# Changing a minibinder, one mutant at a time

The target is a helix-hairpin-helix domain-containing protein from Ideonella livida.

Target sequence: MAQGAPAASATLPAGDAPPRPPWHIDVNRASQAELEMVRGIGPQLSERILQARAAGPFRDWSDLVVRVPGLGPHTARRLSAAGLRLDGQPLAPAGETAPSAGGAPSQPKNRSTS

Starting binder: PDAFYALFERFFESLLRAGAISAEDFEDLQWMARKIVRTLRRDGRFDEAQLAYLSAFLRERLRSPRYREDIESFLALVREEARRLRRAAQ

A model of the two together, with the target as the first chain:
Amino acid sequence: MAQGAPAASATLPAGDAPPRPPWHIDVNRASQAELEMVRGIGPQLSERILQARAAGPFRDWSDLVVRVPGLGPHTARRLSAAGLRLDGQPLAPAGETAPSAGGAPSQPKNRSTS
Amino acid sequence: PDAFYALFERFFESLLRAGAISAEDFEDLQWMARKIVRTLRRDGRFDEAQLAYLSAFLRERLRSPRYREDIESFLALVREEARRLRRAAQ
């Protein structure tokens, strides 16, 4: 099946280069070495992330914050801005609870509420 | 010796001075270089996922395409220096 795939399995290297931020590191899949490439994840924090992940993948950002000692909401915001993802999703802004996978993503918010 | 880290930093500084990366990206690159060097010192070889991440970061954040070939040349230099360091330790 896949010949010569161990290091170069680029299944869809779209020519128009879909946006792949270089800091896209998924907390549920990354190795410890990869996690530590994210600015703000030192060896102690990466170890705590892996220890918590051993009990099961993180379900959402709130779950990550609750289960990882020393990773509070402020740190989570900084790590998401630095490229950490959870199943491909960045942390939603503080005033905006992630619009859960609602079956109806309404039009962009036309209400200017602060 | 951390002359190895200095290769990363000097390259990143040249990109910063050329306006090819932002100051914020420069700080991220310094962080990455420290992790890459730490892995090299610990294991005697690069972690290929870390190098791939650095390369992808540079390619995504580089404001000028004229420096893309410099990335490849830099990575080749870094690998050669790692070989020199390993042999000098033998």

All structures and binding outcomes here are computed predictions, not measurements.

## Mutant 1

In helix 3, binder Y53 rests against target P22, W23, I25 and M37 and hydrogen-bonds to the W23 backbone. Is predicted binding impaired by changing Y to L at position 53?

Result: Not at all; it is enhanced. The binder shifts, with L53 still touching target W23, I25 and M37. Binder M32 reaches target W23, and binder K35 gains hydrogen bonds to the target backbone at E36 and I41, while binder E27 and W31 lose contacts. The smaller leucine may allow a better overall fit. This mutant becomes the reference, the design that subsequent changes build on and are compared with.

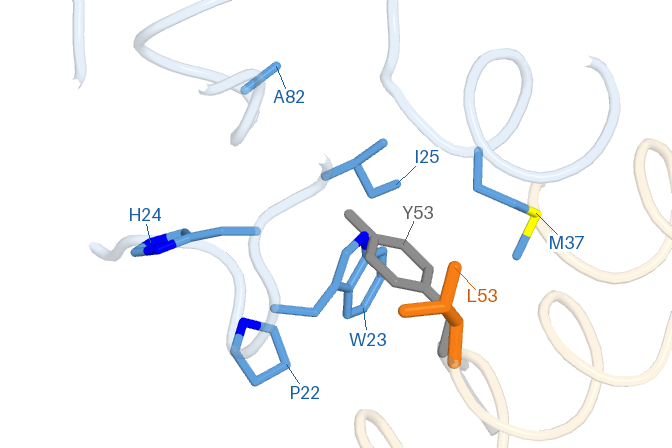
Y to L at position 53, old side chain gray and new orange, with target P22, W23, I25 and M37 in blue. Only one of the repeated predictions is pictured each time, with dashes for its possible hydrogen bonds; the text follows the consensus of the predictions, so the two can differ.

## Mutant 2

Binder R42, in helix 2, forms a salt bridge with target E36, and binder loop residue D47 touches target A33. Does changing R to F at position 42 and D to K at position 47 weaken predicted binding?

Result: Yes, greatly, and the reference stays. No reliable bound arrangement emerges. Losing the salt bridge could contribute, as could reversing the loop residue's charge.

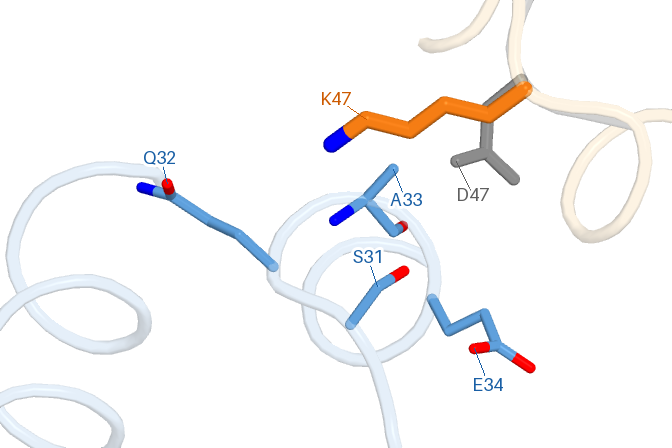
D to K at position 47, overlaid on the reference pose near target Q32, A33 and E34.

## Mutant 3

In helix 2, binder D28 pairs with the charge of target R39, and binder I36 meets target M37. With D to P at position 28 and I to A at position 36, is the predicted binder stronger or weaker than the reference?

Result: Much weaker, so both changes are dropped. Binder P28 touches target P19, and binder A36 has no persistent partner. New salt bridges from binder E27 and R38 do not compensate. Proline removes a charge and may distort the helix, while alanine probably leaves the methionine less covered.

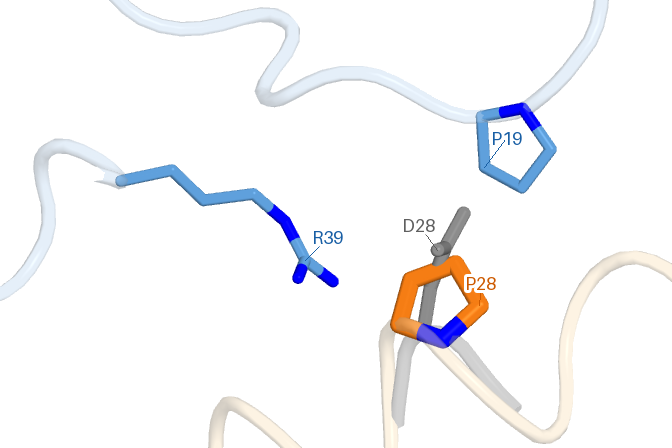
D to P at position 28 near target P19 and R39, with the reference overlaid on the new pose.

## Mutant 4

Binder D47 touches target A33, and binder F57, in helix 3, lies against target P22 and W23. Where does D to I at position 47 with F to I at position 57 belong: stronger binder, weaker binder, or no change?

Result: Essentially no change is predicted, and the reference stays. Binder I47 makes no lasting contact, while I57 retains target W23. The binder shifts, losing the salt bridge from its D28 but gaining contacts with target P22, W23 and P43. These gains and losses may cancel.

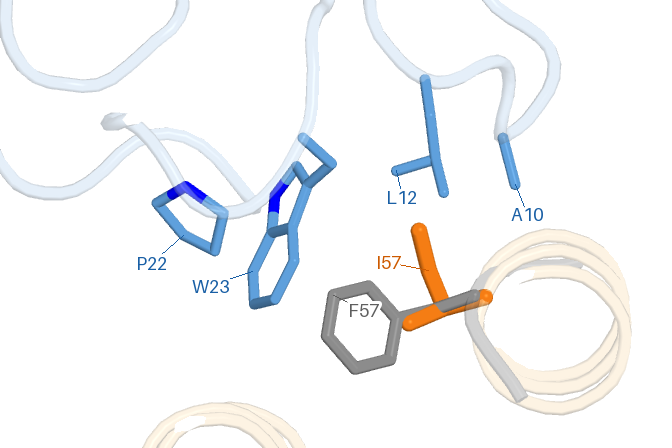
F to I at position 57 near target P22 and W23, with the reference overlaid on the new pose.

## Mutant 5

Binder loop residue F46 has no consistent target contact, and A56, in helix 3, only grazes target P22. Is predicted binding impaired by F to H at position 46 plus A to R at position 56?

Result: No, it is enhanced, and both changes enter the reference. Binder H46 still lacks a partner, R56 still just brushes target P22, and binder E60 loses its contact with that proline. The contacts do not explain the gain.

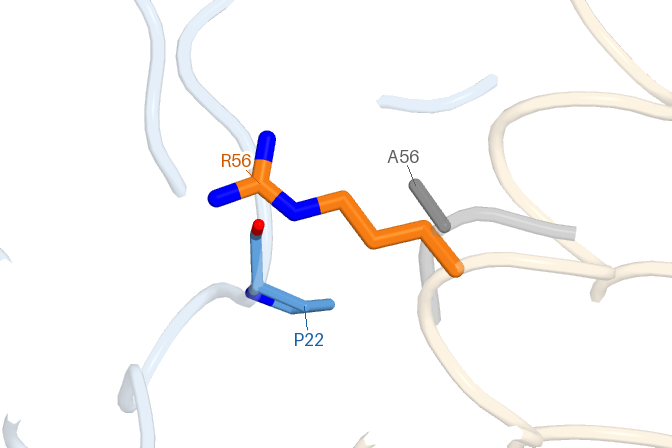
A to R at position 56, beside target P22.

## Mutant 6

Binder T39, in helix 2, skims target A33, while binder F57 covers target P22 and W23. Does T to V at position 39 with F to A at position 57 weaken predicted binding?

Result: Yes, sharply; neither change is kept. Binder V39 settles against target A33, binder A57 retains only target W23, and binder R42 loses target Q32. Isoleucine at 57 is tolerated in mutant 4, so alanine may be too small, although the valine could share responsibility.

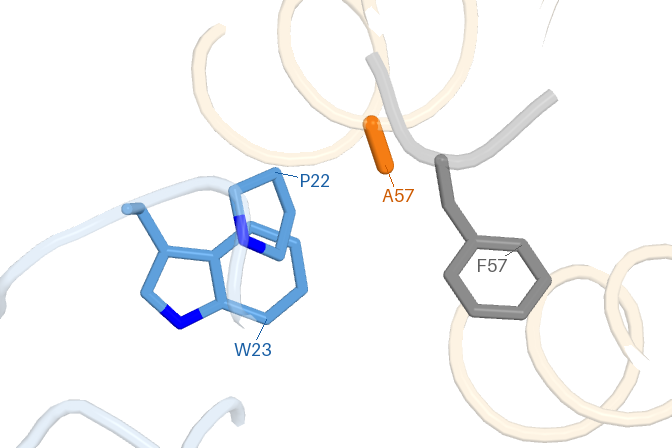
F to A at position 57, beside target P22 and W23.

## Mutant 7

Binder K35, in helix 2, touches target E36 and M37 and hydrogen-bonds to the backbone of E36 and I41. Binder R42 meets target Q32 and forms a salt bridge with E36. Which better describes K to L at position 35 plus R to Q at position 42: stronger or weaker?

Result: A far weaker binder is predicted, with no dependable placement on the target. The reference stays. Both changes remove positive charge near target E36, and leucine's side chain cannot hydrogen-bond, which together plausibly explain the loss.

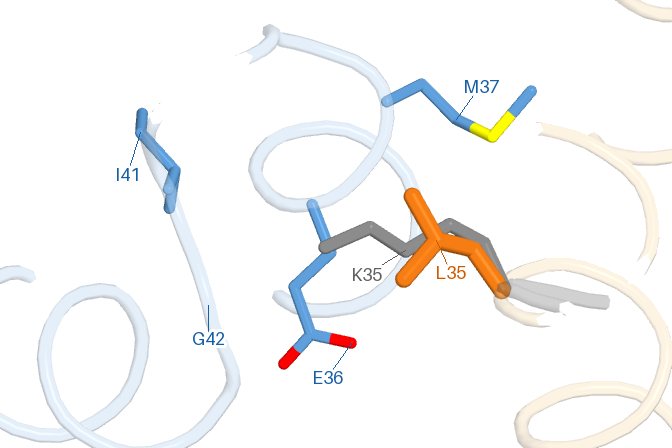
K to L at position 35, overlaid on the reference pose near target E36, M37 and I41.

## Mutant 8

Binder W31, in helix 2, lies across target M37, V38 and R39; binder A89, in helix 4, has no regular partner. How does W to F at position 31 with A to R at position 89 sort: stronger, weaker, or no change?

Result: No appreciable change is predicted, so the reference stands. Binder F31 contacts target P21, M37 and R39, binder R89 stays unengaged, and binder R42 loses target Q32. A smaller aromatic ring appears sufficient at 31.

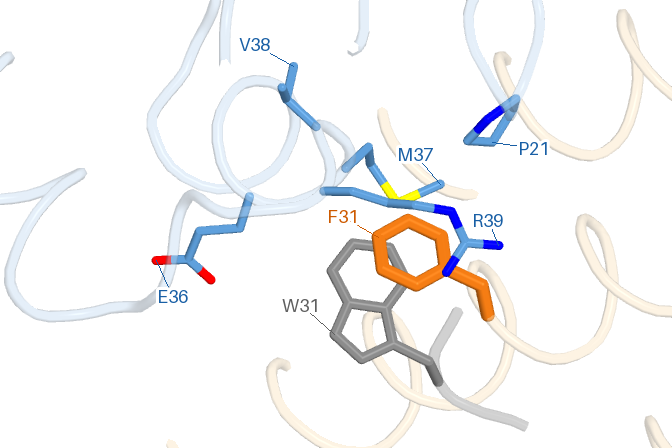
W to F at position 31, among target P21, M37, V38 and R39.

## Mutant 9

Binder W31 still covers target M37, V38 and R39, while binder K35 touches target E36 and M37 and bonds to the E36 and I41 backbone. Is predicted binding impaired by W to F at position 31 together with K to R at position 35?

Result: No, it improves, and both changes join the reference. Binder F31 keeps the tryptophan's partners, and R35 touches target E36 and hydrogen-bonds to the I41 backbone. Binder I36 and E60 regain target M37 and P22 respectively, and the binder's L53 backbone bonds to target W23. Mutant 8 hints that arginine matters here, but the changes may work together to improve the fit.

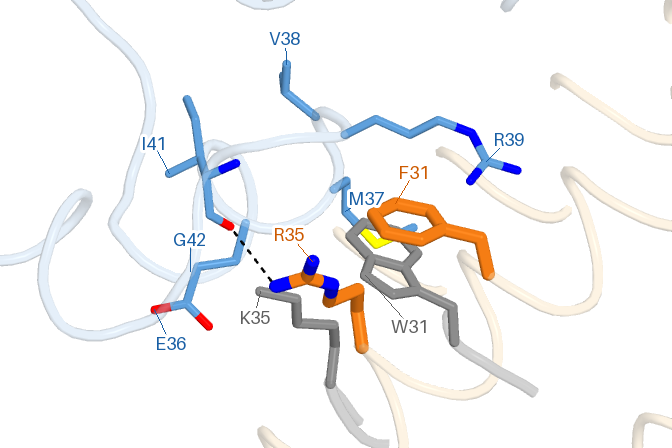
K to R at position 35 and W to F at position 31, with target E36, M37, V38, R39 and I41.

## Mutant 10

Binder R35 engages target E36 and the I41 backbone. A helical turn away, binder R38 forms a salt bridge with target E36 and touches P43. Does changing R to F at both positions 35 and 38 weaken predicted binding?

Result: Yes, severely, and the mutant is discarded. Its position on the target is uncertain. Bulky, uncharged rings probably suit this acidic side chain and polar backbone poorly.

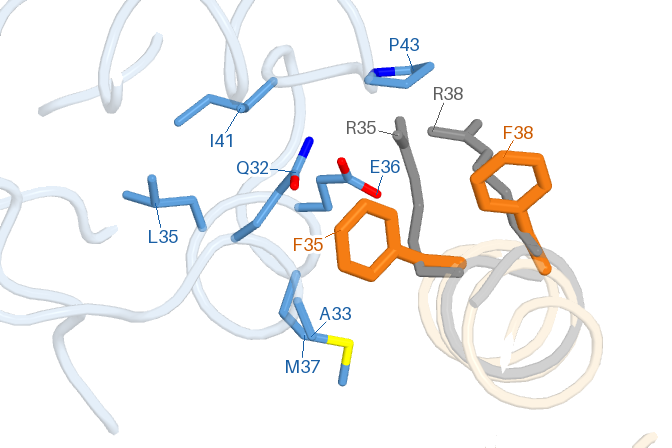
R to F at positions 35 and 38, overlaid on the reference pose near target E36, I41 and P43.

## Mutant 11

Binder F31 sits on target M37, V38 and R39, and binder F57 on target P21 and P22. Does F to M at position 31 with F to I at position 57 give a stronger or a weaker binder?

Result: A much weaker one is predicted, and the reference stays. Both new side chains contact only target W23, while binder L53 loses its backbone hydrogen bond and its contact with target I25. Given the tolerated isoleucine in mutant 4, the ring at 31 may matter more, or losing both rings may be the problem.

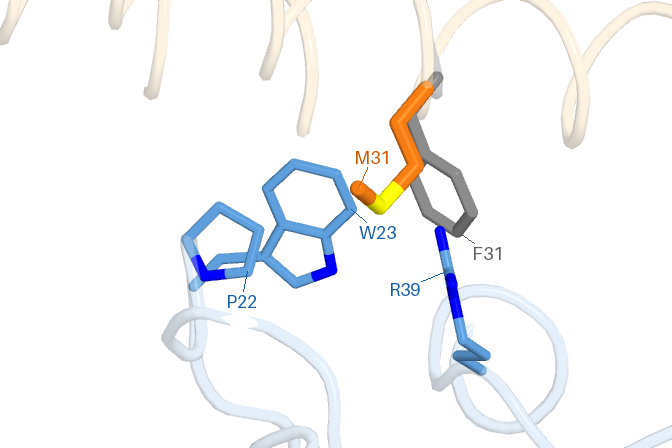
F to M at position 31 near target P22, W23 and R39, with the reference overlaid on the new pose.

## Mutant 12

Binder D47 touches target A33. Binder Q50, in helix 3, hydrogen-bonds to that alanine's backbone and nestles against target A33 and M37. Which bin fits D to L at position 47 plus Q to I at position 50: stronger, weaker, or no change?

Result: Far weaker in the prediction, with no trustworthy complex; neither change is kept. Mutant 4 tolerates a hydrophobic residue at 47, so losing glutamine's hydrogen bond is the likelier cause, though it is not isolated.

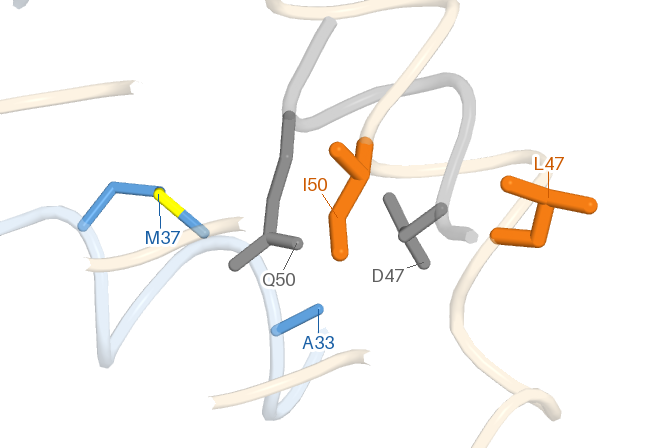
Q to I at position 50 and D to L at position 47, with target A33 and M37.

## Mutant 13

In the reference, binder R56 leans on target W23. Is predicted binding impaired by R to P at position 56?

Result: No, it is roughly preserved, and the reference keeps arginine. Binder P56 still touches target W23, but the pose shifts: binder R35 and R61 lose hydrogen bonds to the target backbone, and binder F57 leaves target P22. Proline also tends to strain helices, so the tolerance is unexplained.

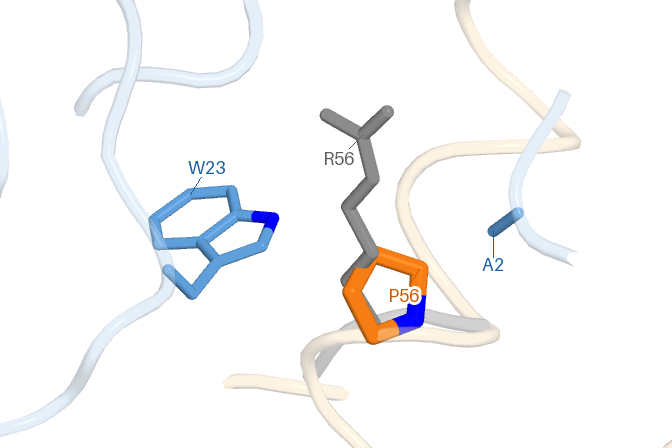
R to P at position 56 near target A2 and W23, with the reference overlaid on the new pose.

## Mutant 14

Binder R35 contacts target E36 and the I41 backbone. Binder L53 fits against target W23, I25 and M37, its backbone bonding to W23. Does R to L at position 35 with L to A at position 53 weaken predicted binding?

Result: Yes, by a wide margin, and the reference stays. No convincing binding mode appears. Lost hydrogen bonding at 35 and lost hydrophobic bulk at 53 could each contribute.

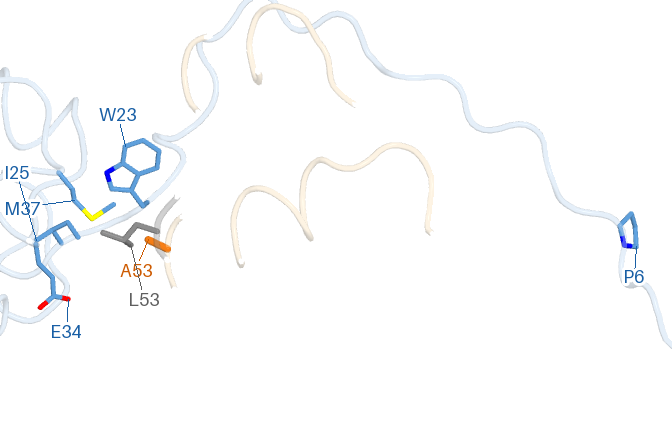
L to A at position 53, near target W23, I25 and M37.

## Mutant 15

In helix 2, binder E24 has no stable partner, while R38 pairs with target E36 and touches target P43. Is the mutant with E to L at position 24 and R to I at position 38 stronger or weaker than the reference?

Result: Neither; it is predicted to bind about equally and is not adopted. Neither new residue holds a target contact, and binder I36 and R61 lose interactions. The salt bridge from 38 seems dispensable, perhaps because binder R35 and R42 remain beside target E36.

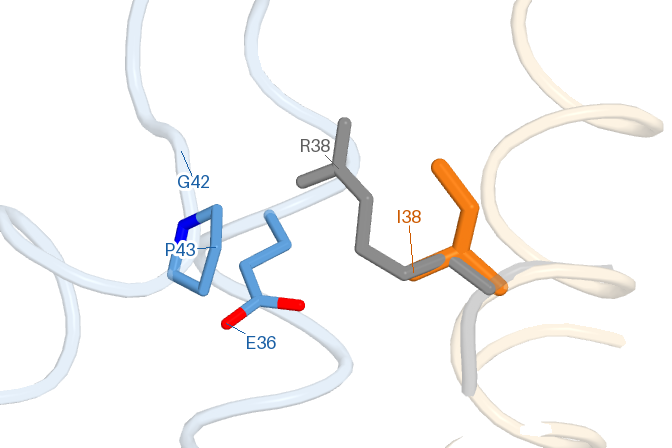
R to I at position 38, near target E36, G42 and P43.

## Mutant 16

Binder R42 forms a salt bridge with target E36. Where does R to Q at position 42 fall: stronger, weaker, or no change?

Result: Weaker, by prediction, so arginine stays. Binder Q42 has no sustained contact, and binder R35 and R61 lose their hydrogen bonds to target I41 and P19 respectively. This lone change suggests that the charge at 42 helps hold the wider interface in place.

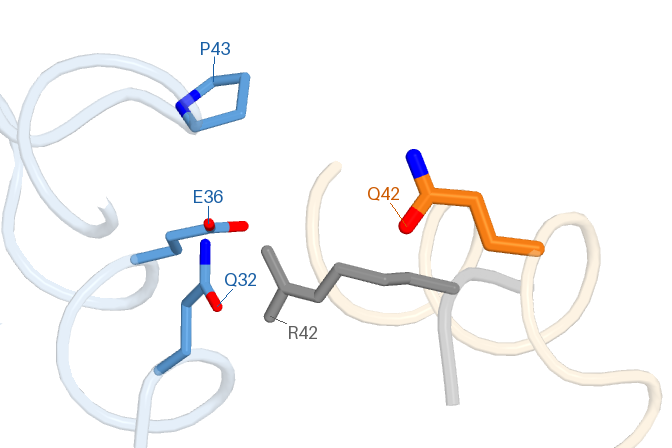
R to Q at position 42, near target Q32, E36 and P43.

## Mutant 17

Binder F31 covers target M37, V38 and R39. Binder R61, in helix 3, touches target P18 and hydrogen-bonds to the P19 backbone. Is predicted binding impaired by F to L at position 31 plus R to E at position 61?

Result: Yes, heavily, and the reference stays. The binder cannot be placed with confidence. Leucine lacks the flat ring and glutamate cannot donate arginine's hydrogen bond; either change could be responsible.

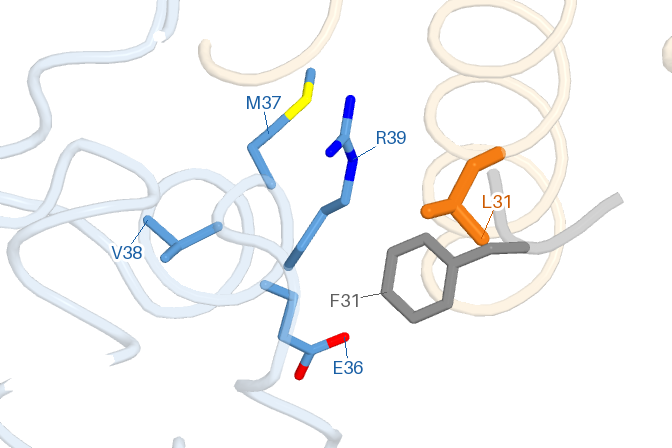
F to L at position 31, near target M37, V38 and R39.

## What the predictions favor

The best design is mutant 9: PDAFYALFERFFESLLRAGAISAEDFEDLQFMARRIVRTLRRDGRHDEAQLALLSRFLRERLRSPRYREDIESFLALVREEARRLRRAAQ

It carries W to F at position 31, K to R at position 35, F to H at position 46, Y to L at position 53 and A to R at position 56. Its interface is confidently modelled, and its predicted binding far exceeds the starting binder's.

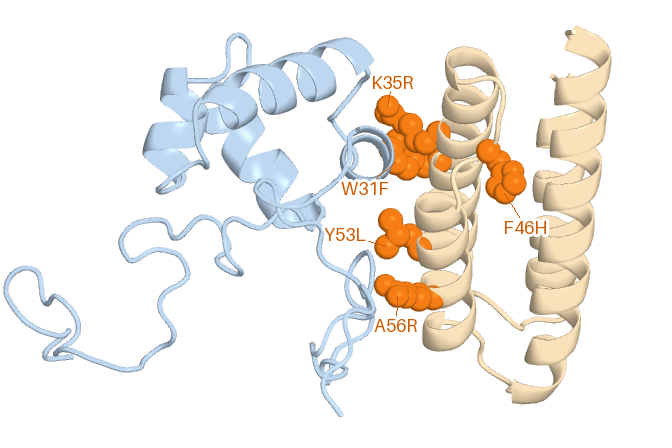
The final complex, with the target pale blue, the binder pale orange and changed side chains as orange spheres.

The predictions favor hydrophobic cover from binder helices 2 and 3 over target W23, M37 and their neighbors. That means an aromatic ring at binder position 31, leucine rather than tyrosine at 53, and a sizeable nonpolar side chain at 57. Around target E36, they favor arginine at binder positions 35 and 42, with 38 more forgiving. They also support keeping binder Q50 and R61 as donors to the target backbone, binder D28 opposite target R39, and binder I36 against target M37.

They disfavor mutants that remove the charge at 35 or 42, drop the ring at 31, put proline at 28 or isoleucine at 50, or shrink 36, 53 or 57 to alanine. Of these preferences, only leucine over tyrosine at 53 and arginine over glutamine at 42 rest on single changes; the others are inferred from pairs.